The target is a gamma-glutamylcyclotransferase from Oscillospiraceae, possibly a single domain of it.

Target sequence: MSFYIAYGSNLNLEQMALRCPGAKPAGAGALSGYRLAFRGAARGYYLTLLPKPEGSVPIGIWEVTPENLEKLEEYEGYPEFYYKTELDVSFKDSSTGESRRERALIYIMRESYGPGAPTEEYYQGCLEGFRSFGLDTAGLEEAYREVTD

Starting minibinder sequence: MSEEAERAVREAVVRLIIALRQGRDGSELRRAFAEKHPNGRLELAKILNEYAQSEEKLLELLRENGIEISPEEAEALKKRVERLKDRLMAGTAV

Backbone model:
């Protein structure tokens, strides 16, 4: 098992259970220095992180299997759509309530893609995921307004 | 989802798995399902996942429909079922 950072529809418990059988929610935290944005192209528009020095993005942490890692590469269109990296993150353990610090995998969309509106289904799935992890939805809602107003 | 709609999706799953065994294209099958059951995508994925995660359940389903297959065919079919489920869950997620 290793740690994986979700900030979009992989926060959705039902969808993640289907995408990554055996993955377990580990907790919730935040990433400083970023903001949420919807970007993409012909294949669709999805969440990513853009730099914002004073920004913060709420996140969920999963424990994932090696098999889950293989599936995630495919879902994220790695390496052409998203790239992946590792970050040291602090989060509140969902089972113990204790603060933990772990090295975790994250996917971030490549910078060549531009803004655009996601499907309503994708957006609603993200909202549900945020709520399941107890995450504040303001940043997600703002990102959505930026591409629908 | 109603019990009636769930039963319809379950019946469609049987036909989908048998068609996959017969070599039908997964993309074609996904498209045909979506046309008949536009709100059934997650339920289809959920049921397919049950079979993708359990060879025993897959074999039982086939036996109930008069089909016996070799262990090699069962393993291959299970992977095809899982691939179809993965495609239903496709679309970038993060």
């Amino acid at each position: 098992m290793s740690f994986y950072i979700a900030y979009g529809s992989n926060l959705n418990l039902e969808q993640m259970a289907l995408r990554c059988p055996g993955a377990k929610p580990a907790g919730a935290g935040a990433l400083s220095g970023y903001r949420l944005a919807f970007r993409g192209a012909a294949r669709g528009y999805y969440l990513t992180l853009l730099p914002k020095p004073e920004g913060s993005v709420p996140i969920g942490i999963w424990e994932v299997t090696p098999e889950n890692l293989e599936k995630l590469e495919e879902y994220e269109g790695y390496p052409e759509f998203y790239y992946k990296t590792e970050l040291d993150v602090s989060f509140k353990d969902s089972s113990t309530g204790e603060s933990r610090r772990e090295r975790a995998l994250i996917y971030i969309m490549r910078e060549s893609y531009g803004p655009g509106a996601p499907t309503e289904e994708y957006y609603q799935g993200c909202l549900e995921g945020f709520r399941s992890f107890g995450l504040d939805t303001a940043g997600l809602e703002e990102a959505y307004r930026e591409v629908t107003d | 989802m109603s019990e009636e709609a769930e039963r319809a999706v379950r019946e469609a799953v049987v036909r989908l798995i048998i068609a996959l065994r017969q070599g039908r294209d997964g993309s074609e099958l996904r498209r045909a399902f979506a046309e008949k059951h536009p709100n059934g995508r997650l339920e289809l994925a959920k049921i397919l996942n049950e079979y993708a995660q359990s060879e025993e359940k897959l074999l039982e389903l086939l036996r109930e429909n008069g089909i016996e297959i070799s262990p090699e065919e069962a393993e291959a079919l299970k992977k095809r079922v899982e691939r179809l489920k993965d495609r239903l869950m496709a679309g970038t997620a993060v």

All structures and binding effects described here come from computation, and none has been measured in an experiment.

At first look, R83→L is predicted to hurt binding. Position 83 lies in the binder's fifth helix, and neither the arginine nor the leucine keeps a stable contact with the target, so the contacts do not explain the loss. The starting sequence remains the working design.

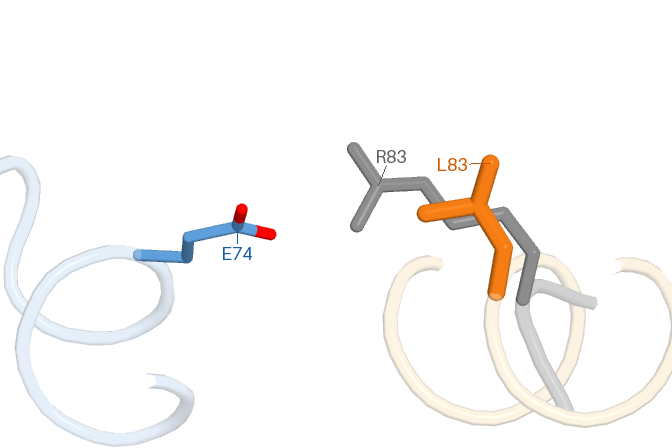
R83→L near target E74, with the old side chain in gray, the new one in orange and the target's residues in blue. The close-ups each come from a single predicted structure, whose polar contacts are dashed; a bond that most other predictions lack is treated as absent in the text.

The K85→S variant of the binder loses much of its predicted affinity. The lysine, also in helix 5, hydrogen-bonds to the backbone of target L18, although it sits near the like charge of target K71. With serine, the complex cannot be modelled reliably, so the new contacts are unknown. A side chain this short probably cannot reach the L18 backbone.

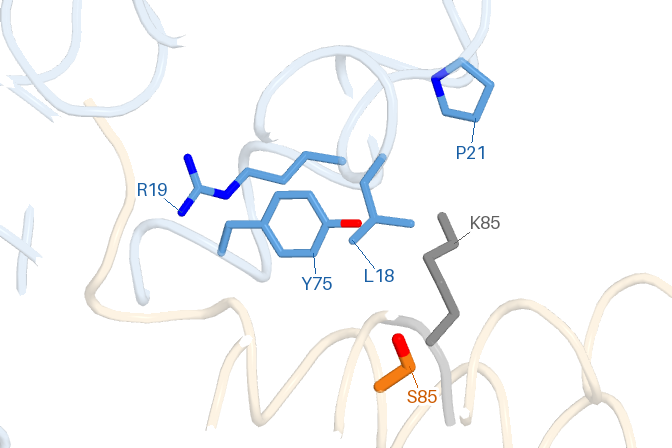
K85→S with target L18, R19, P21 and Y75.

As a result of D86→Y, predicted affinity toward the target is lost. The aspartate in helix 5 forms a salt bridge with target K71 and both touches and hydrogen-bonds to target Y75. Tyrosine lies against target E74 and Y75 and bonds to the E74 backbone, but it has no charge to offer K71. The added aromatic surface apparently does not repay the missing ion pair.

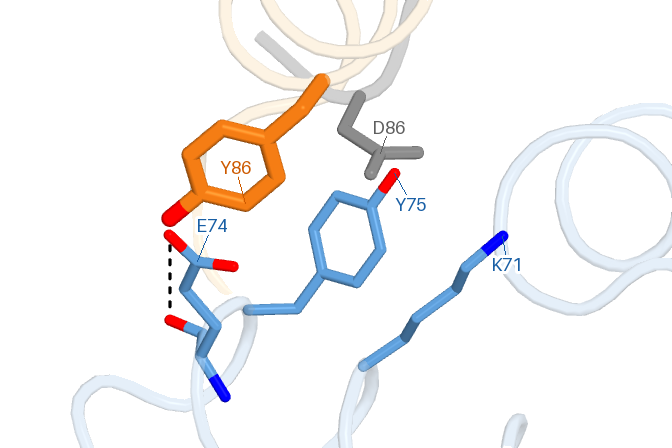
D86→Y with target K71, E74 and Y75.

The computed verdict on L42→Q is sharply reduced binding. The leucine, in the binder's third helix, only grazes target E14, Q15 and L18. Glutamine rests against Q15 and hydrogen-bonds to both E14 and Q15, while binder T92 exchanges some of its target partners. One reading is that these new bonds do not cover the cost of drawing a polar amide out of water.

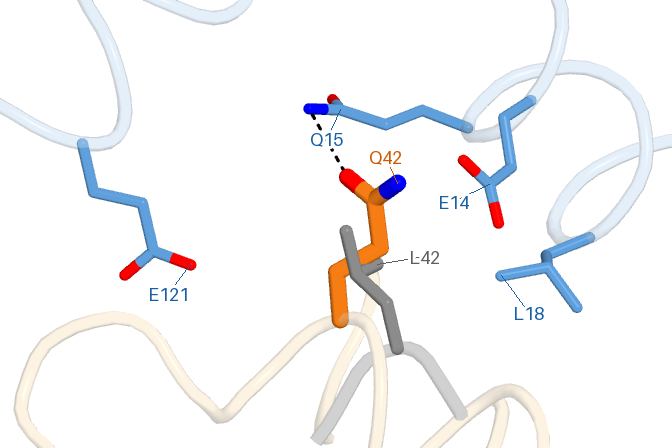
L42→Q with target E14, Q15, L18 and E121.

Consider G91→N. Relative to the working design, predicted affinity is essentially neither raised nor lowered. The glycine, in the binder's C-terminal loop, brushes target Y46 and Y75, and asparagine adds only an equally faint contact with target R19. The side chain seems to be accommodated without contributing, and the mutation is not kept.

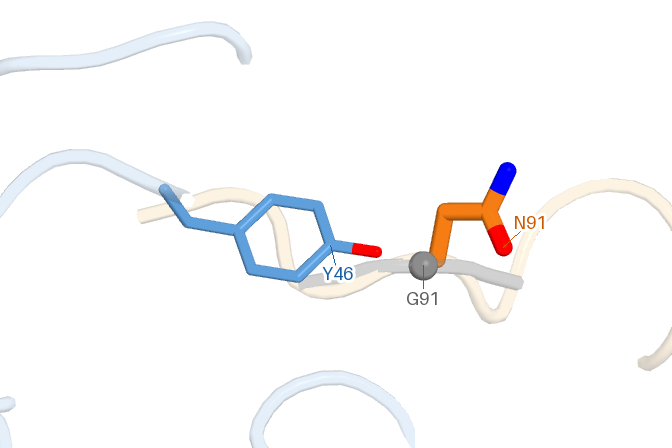
G91→N with target Y46.

The predicted effect of T92→A on binding is favorable. In the same loop, the threonine nestles against target Y46, E76, F81 and Y82. Alanine gives up E76, keeps the aromatic neighbors and gains a backbone-to-backbone hydrogen bond with target Y75. Removing the branched side chain plausibly lets the main chain settle closer to the target. This candidate becomes the working design.

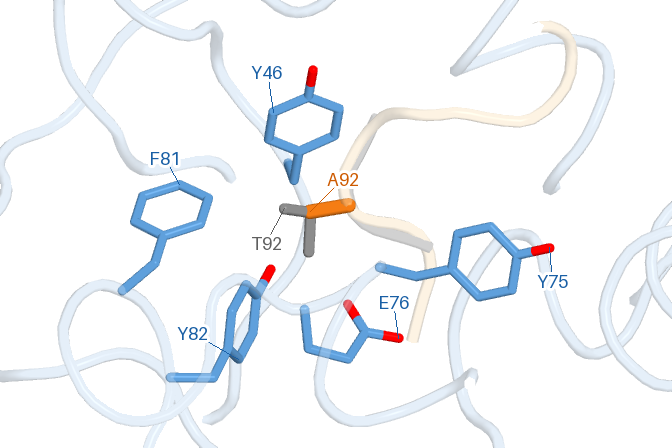
T92→A with target Y46, Y75, E76, F81 and Y82.

On a quick pass, N49→Y is predicted to be binding-neutral. The asparagine in helix 3 leans on target L18, and tyrosine extends that contact to target P21. Binder Q53 meanwhile lets go of P21, and binder M89 of target Y75, as other small contacts form. The ring may simply redistribute packing, and asparagine stays.

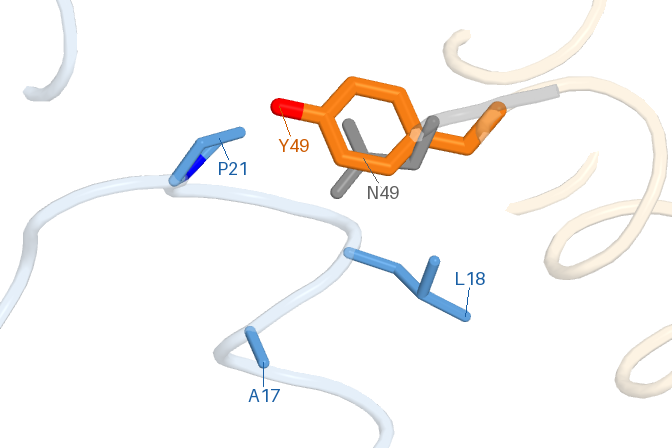
N49→Y with target A17, L18 and P21.

The A92→S variant keeps about the same predicted affinity. Like alanine, serine fits against target Y46, F81 and Y82, and it too hydrogen-bonds to the backbone of target Y75. Since both residues fare better than threonine, this site appears to care more about small, unbranched shape than about polarity. Alanine is retained.

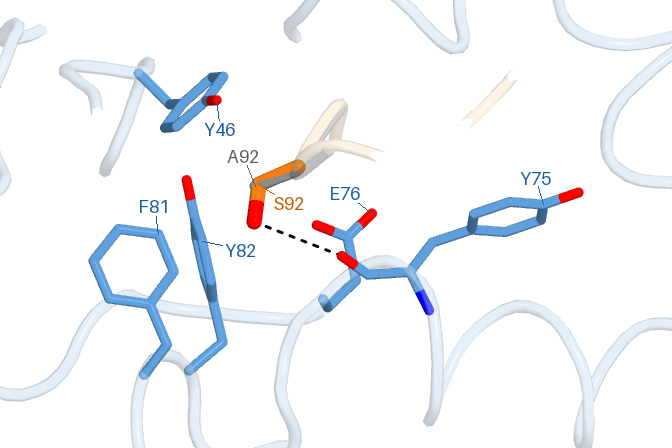
A92→S with target Y46, Y75, E76, F81 and Y82.

With L42→I, predicted affinity toward the target is gained. Where leucine only skims target L18 in the working design, isoleucine sits firmly against target Q15. Packing also appears between binder K46 and target E14, binder K85 and target L18, and binder D86 and target K71. In exchange, binder R41 loses its salt bridge to target E121, and binder Q53 and M89 release target P21 and Y75, respectively. Branching nearer the backbone may seat helix 3 better while keeping the position nonpolar. The mutation joins T92→A in the working design.

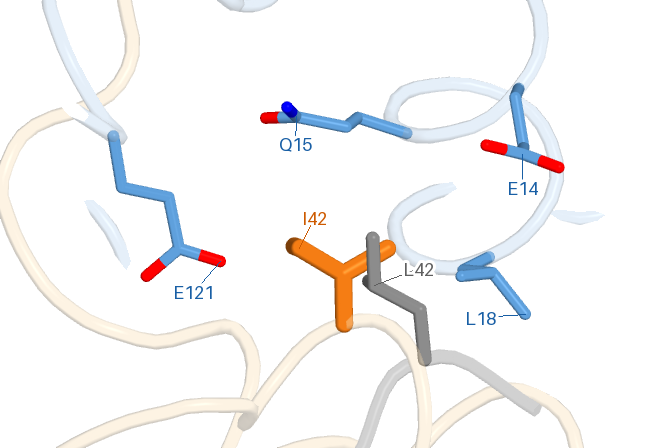
L42→I with target E14, Q15, L18 and E121.

For A93→I, the computed verdict is greatly reduced binding. This loop alanine touches target R19, and its backbone hydrogen-bonds to target S9, E76 and Y122. Isoleucine moves in among target Y75, E76, F81 and Y82, the region that binder A92 occupied, and forfeits the bonds to E76 and to the S9 backbone. Binder A92 shifts toward target S9 and R19, and binder G91 loses a backbone bond to target Y75 that is present in the working design. The bulkier residue seems to push the loop out of register.

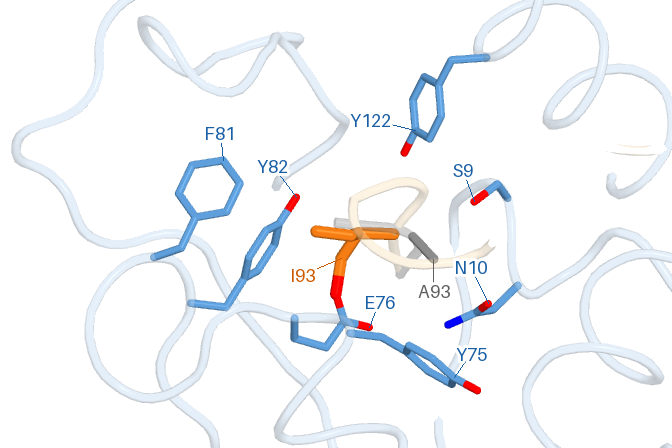
A93→I with target S9, N10, Y75, E76, F81, Y82 and Y122.

Take G91→E. Against the working design, the binder's predicted affinity is lowered. Glutamate reaches target R19, Y46 and Y122 and forms a salt bridge with R19, but the backbone bonds from binder positions 91 and 92 to target Y75 both disappear. Binder R41 regains target E121 while approaching the like charge of R19. Asparagine, tolerated here in the starting design, hardly engaged the target, so the trouble may be a side chain that pulls the loop away from Y75.

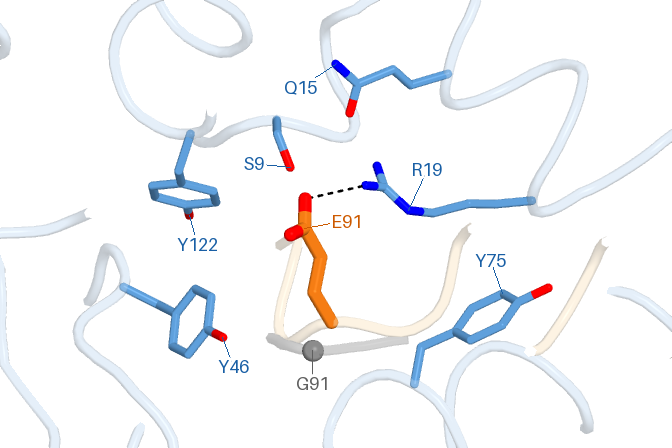
G91→E with target S9, Q15, R19, Y46, Y75 and Y122.

The modelled effect of R41→H on binding is detrimental. The arginine in helix 3 now has only a glancing contact with target E121, and histidine has no lasting contact at all. Binder K85 also stops packing against target L18, and binder G91 loses its bond to target Y75. So faint a contact hardly explains the result, though longer-range attraction between arginine and E121 may contribute.

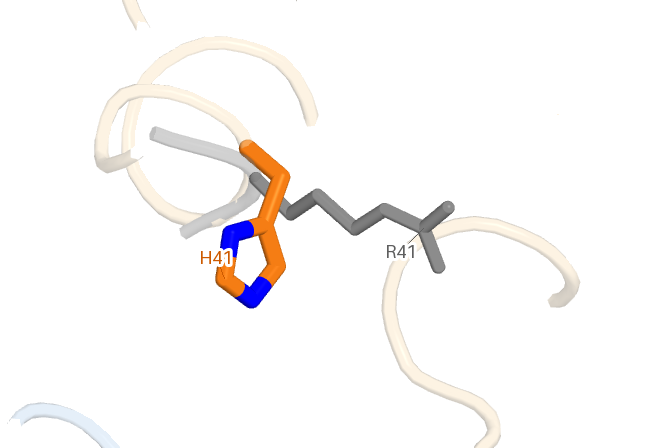
R41→H, with no target residue close enough to be drawn.

A first look at A93→E suggests that it hurts predicted binding. Glutamate preserves the alanine's backbone bonds, and adds a hydrogen bond to target S9 and a salt bridge with target R19. In the binder's fifth helix, however, K85 loosens from target L18 and D86 from target K71 and Y75, while binder R41 nears both E121 and R19 of the target. As with isoleucine, making room for a larger side chain here appears to cost contacts elsewhere.

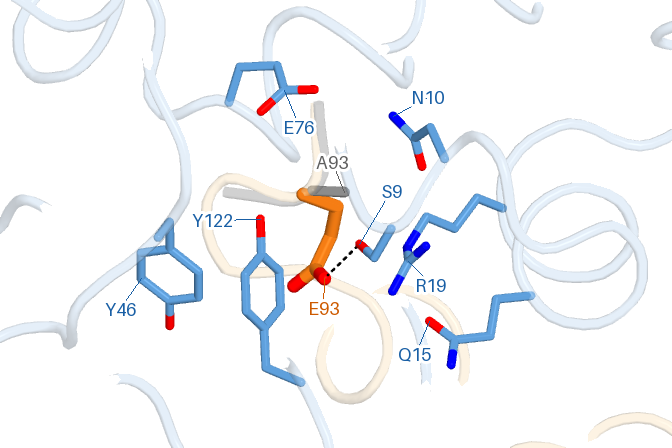
A93→E with target S9, N10, Q15, R19, Y46, E76 and Y122.

The K46→H variant suffers a large drop in predicted affinity. The lysine in helix 3 lies along target E14 and forms a salt bridge with it. Histidine still touches E14, hydrogen-bonds to it and also meets target L18, but it is shorter and mostly uncharged at neutral pH. The missing ion pair is the likely cause, and the return of the bridge between binder R41 and target E121 does not compensate.

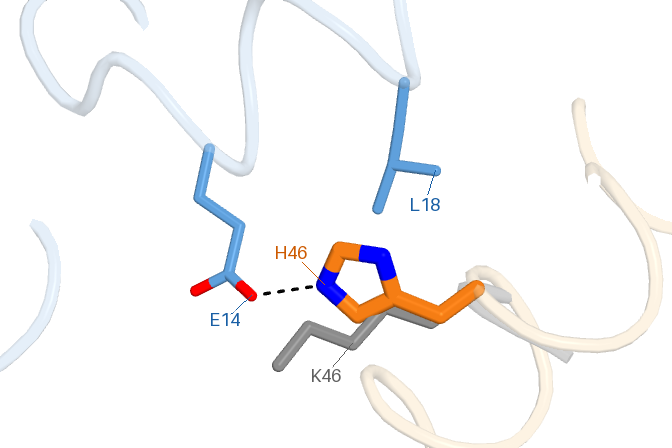
K46→H with target E14 and L18.

As a result of M89→Q, much of the predicted affinity is lost. The methionine in helix 5 spreads across target Q15, L18 and R19, and its backbone hydrogen-bonds to R19. Glutamine holds none of these contacts, and binder K85 and D86 lose their packing against target L18 and K71, respectively. The two side chains are similar in length, which points to methionine's nonpolar character as a support for this helix.

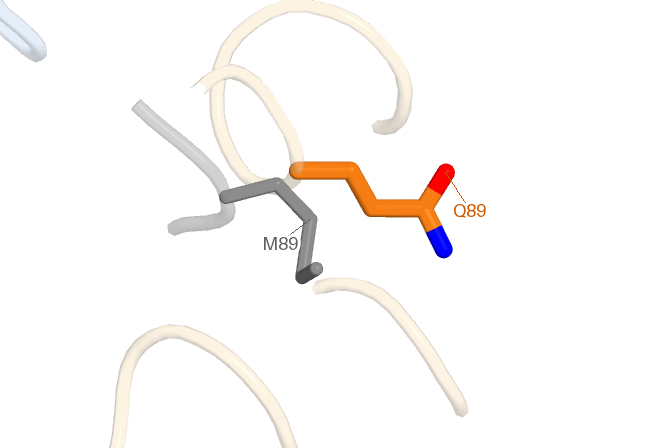
M89→Q, with the old binder laid onto the new pose and no target residue close enough to be drawn.

The computed verdict on I42→Q is severely reduced binding. The isoleucine rests on target Q15, whereas the glutamine candidate yields no trustworthy bound structure from which to read contacts. Glutamine has now fared badly in place of both leucine and isoleucine, strengthening the inference that this position needs a hydrophobic side chain.

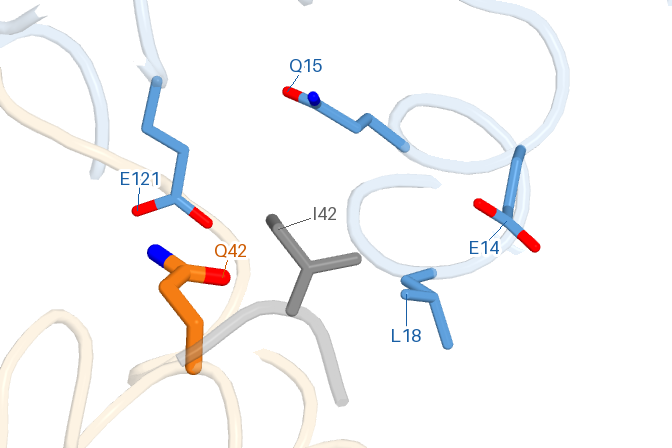
I42→Q, with the variant laid onto the earlier design's pose beside target E14, Q15, L18 and E121.

Consider M89→L. Predicted affinity falls relative to the working design, though less than with glutamine. Leucine still contacts target L18 and R19, but it loses target Q15 and the backbone bond to R19, and binder K85 no longer packs against L18. Hydrophobicity thus seems to supply only part of what is needed, with methionine's reach and flexibility supplying the rest.

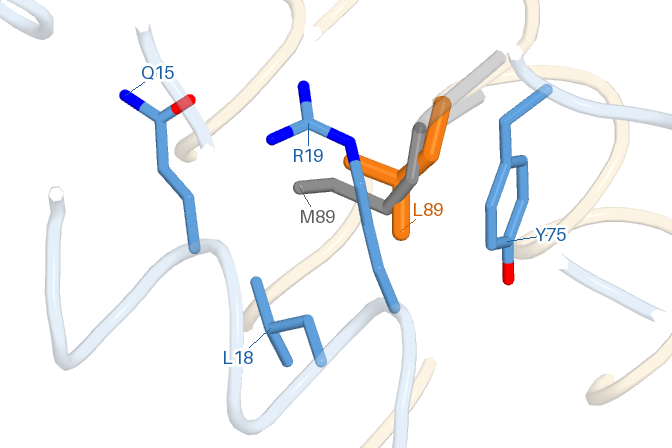
M89→L with target Q15, L18, R19 and Y75.

The predicted effect of K46→E on binding is strongly detrimental. The lysine's salt bridge with target E14 gives way to a pair of nearby negative charges, and the glutamate packs against target L18 instead. Repulsion probably adds to the damage, but histidine's large loss suggests that removing the positive charge is already costly.

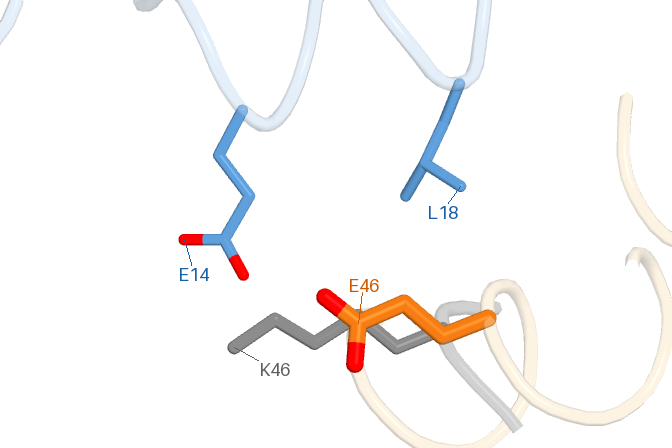
K46→E with target E14 and L18.

The best design overall carries L42→I/T92→A, each of which improves predicted binding in its own candidate. It ranks above the starting design, and its interface is modelled with confidence.

Final minibinder sequence: MSEEAERAVREAVVRLIIALRQGRDGSELRRAFAEKHPNGRIELAKILNEYAQSEEKLLELLRENGIEISPEEAEALKKRVERLKDRLMAGAAV

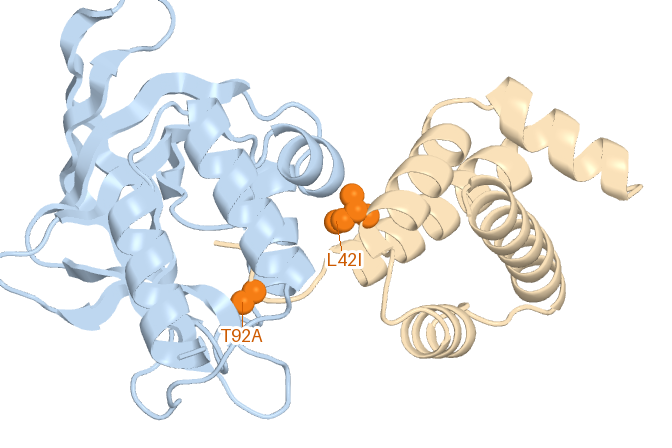
The whole final complex, with the target in pale blue, the binder in pale orange and the side chains that differ from the start as orange spheres.

The predictions favor a binder that holds the target's E14 to R19 stretch with two helices and lays a compact tail among its aromatic residues. In the helices, they favor nonpolar side chains of particular shape: isoleucine at binder position 42 against target Q15, and methionine at 89 across target Q15, L18 and R19. Around these, they favor binder K46 paired with target E14, binder D86 with target K71 and Y75, and the long binder K85 reaching the target's L18 backbone. Binder R41 and R83 are also preferred to the replacements tried, for less evident reasons, while position 49 accepts either asparagine or tyrosine.

In the tail, the predictions favor small residues that leave the backbone free to bond: glycine at 91, alanine or serine at 92 and alanine at 93. Binder V94, which lies against target Y7, L47 and Y82, and binder E82, which pairs with target K71, also belong to the modelled interface but are untested. The changes to avoid are glutamine at 42 or 89, loss of the charge at 46 or 86, a short side chain at 85, glutamate at 91 and added bulk at 93, even where these bring a new hydrogen bond or salt bridge.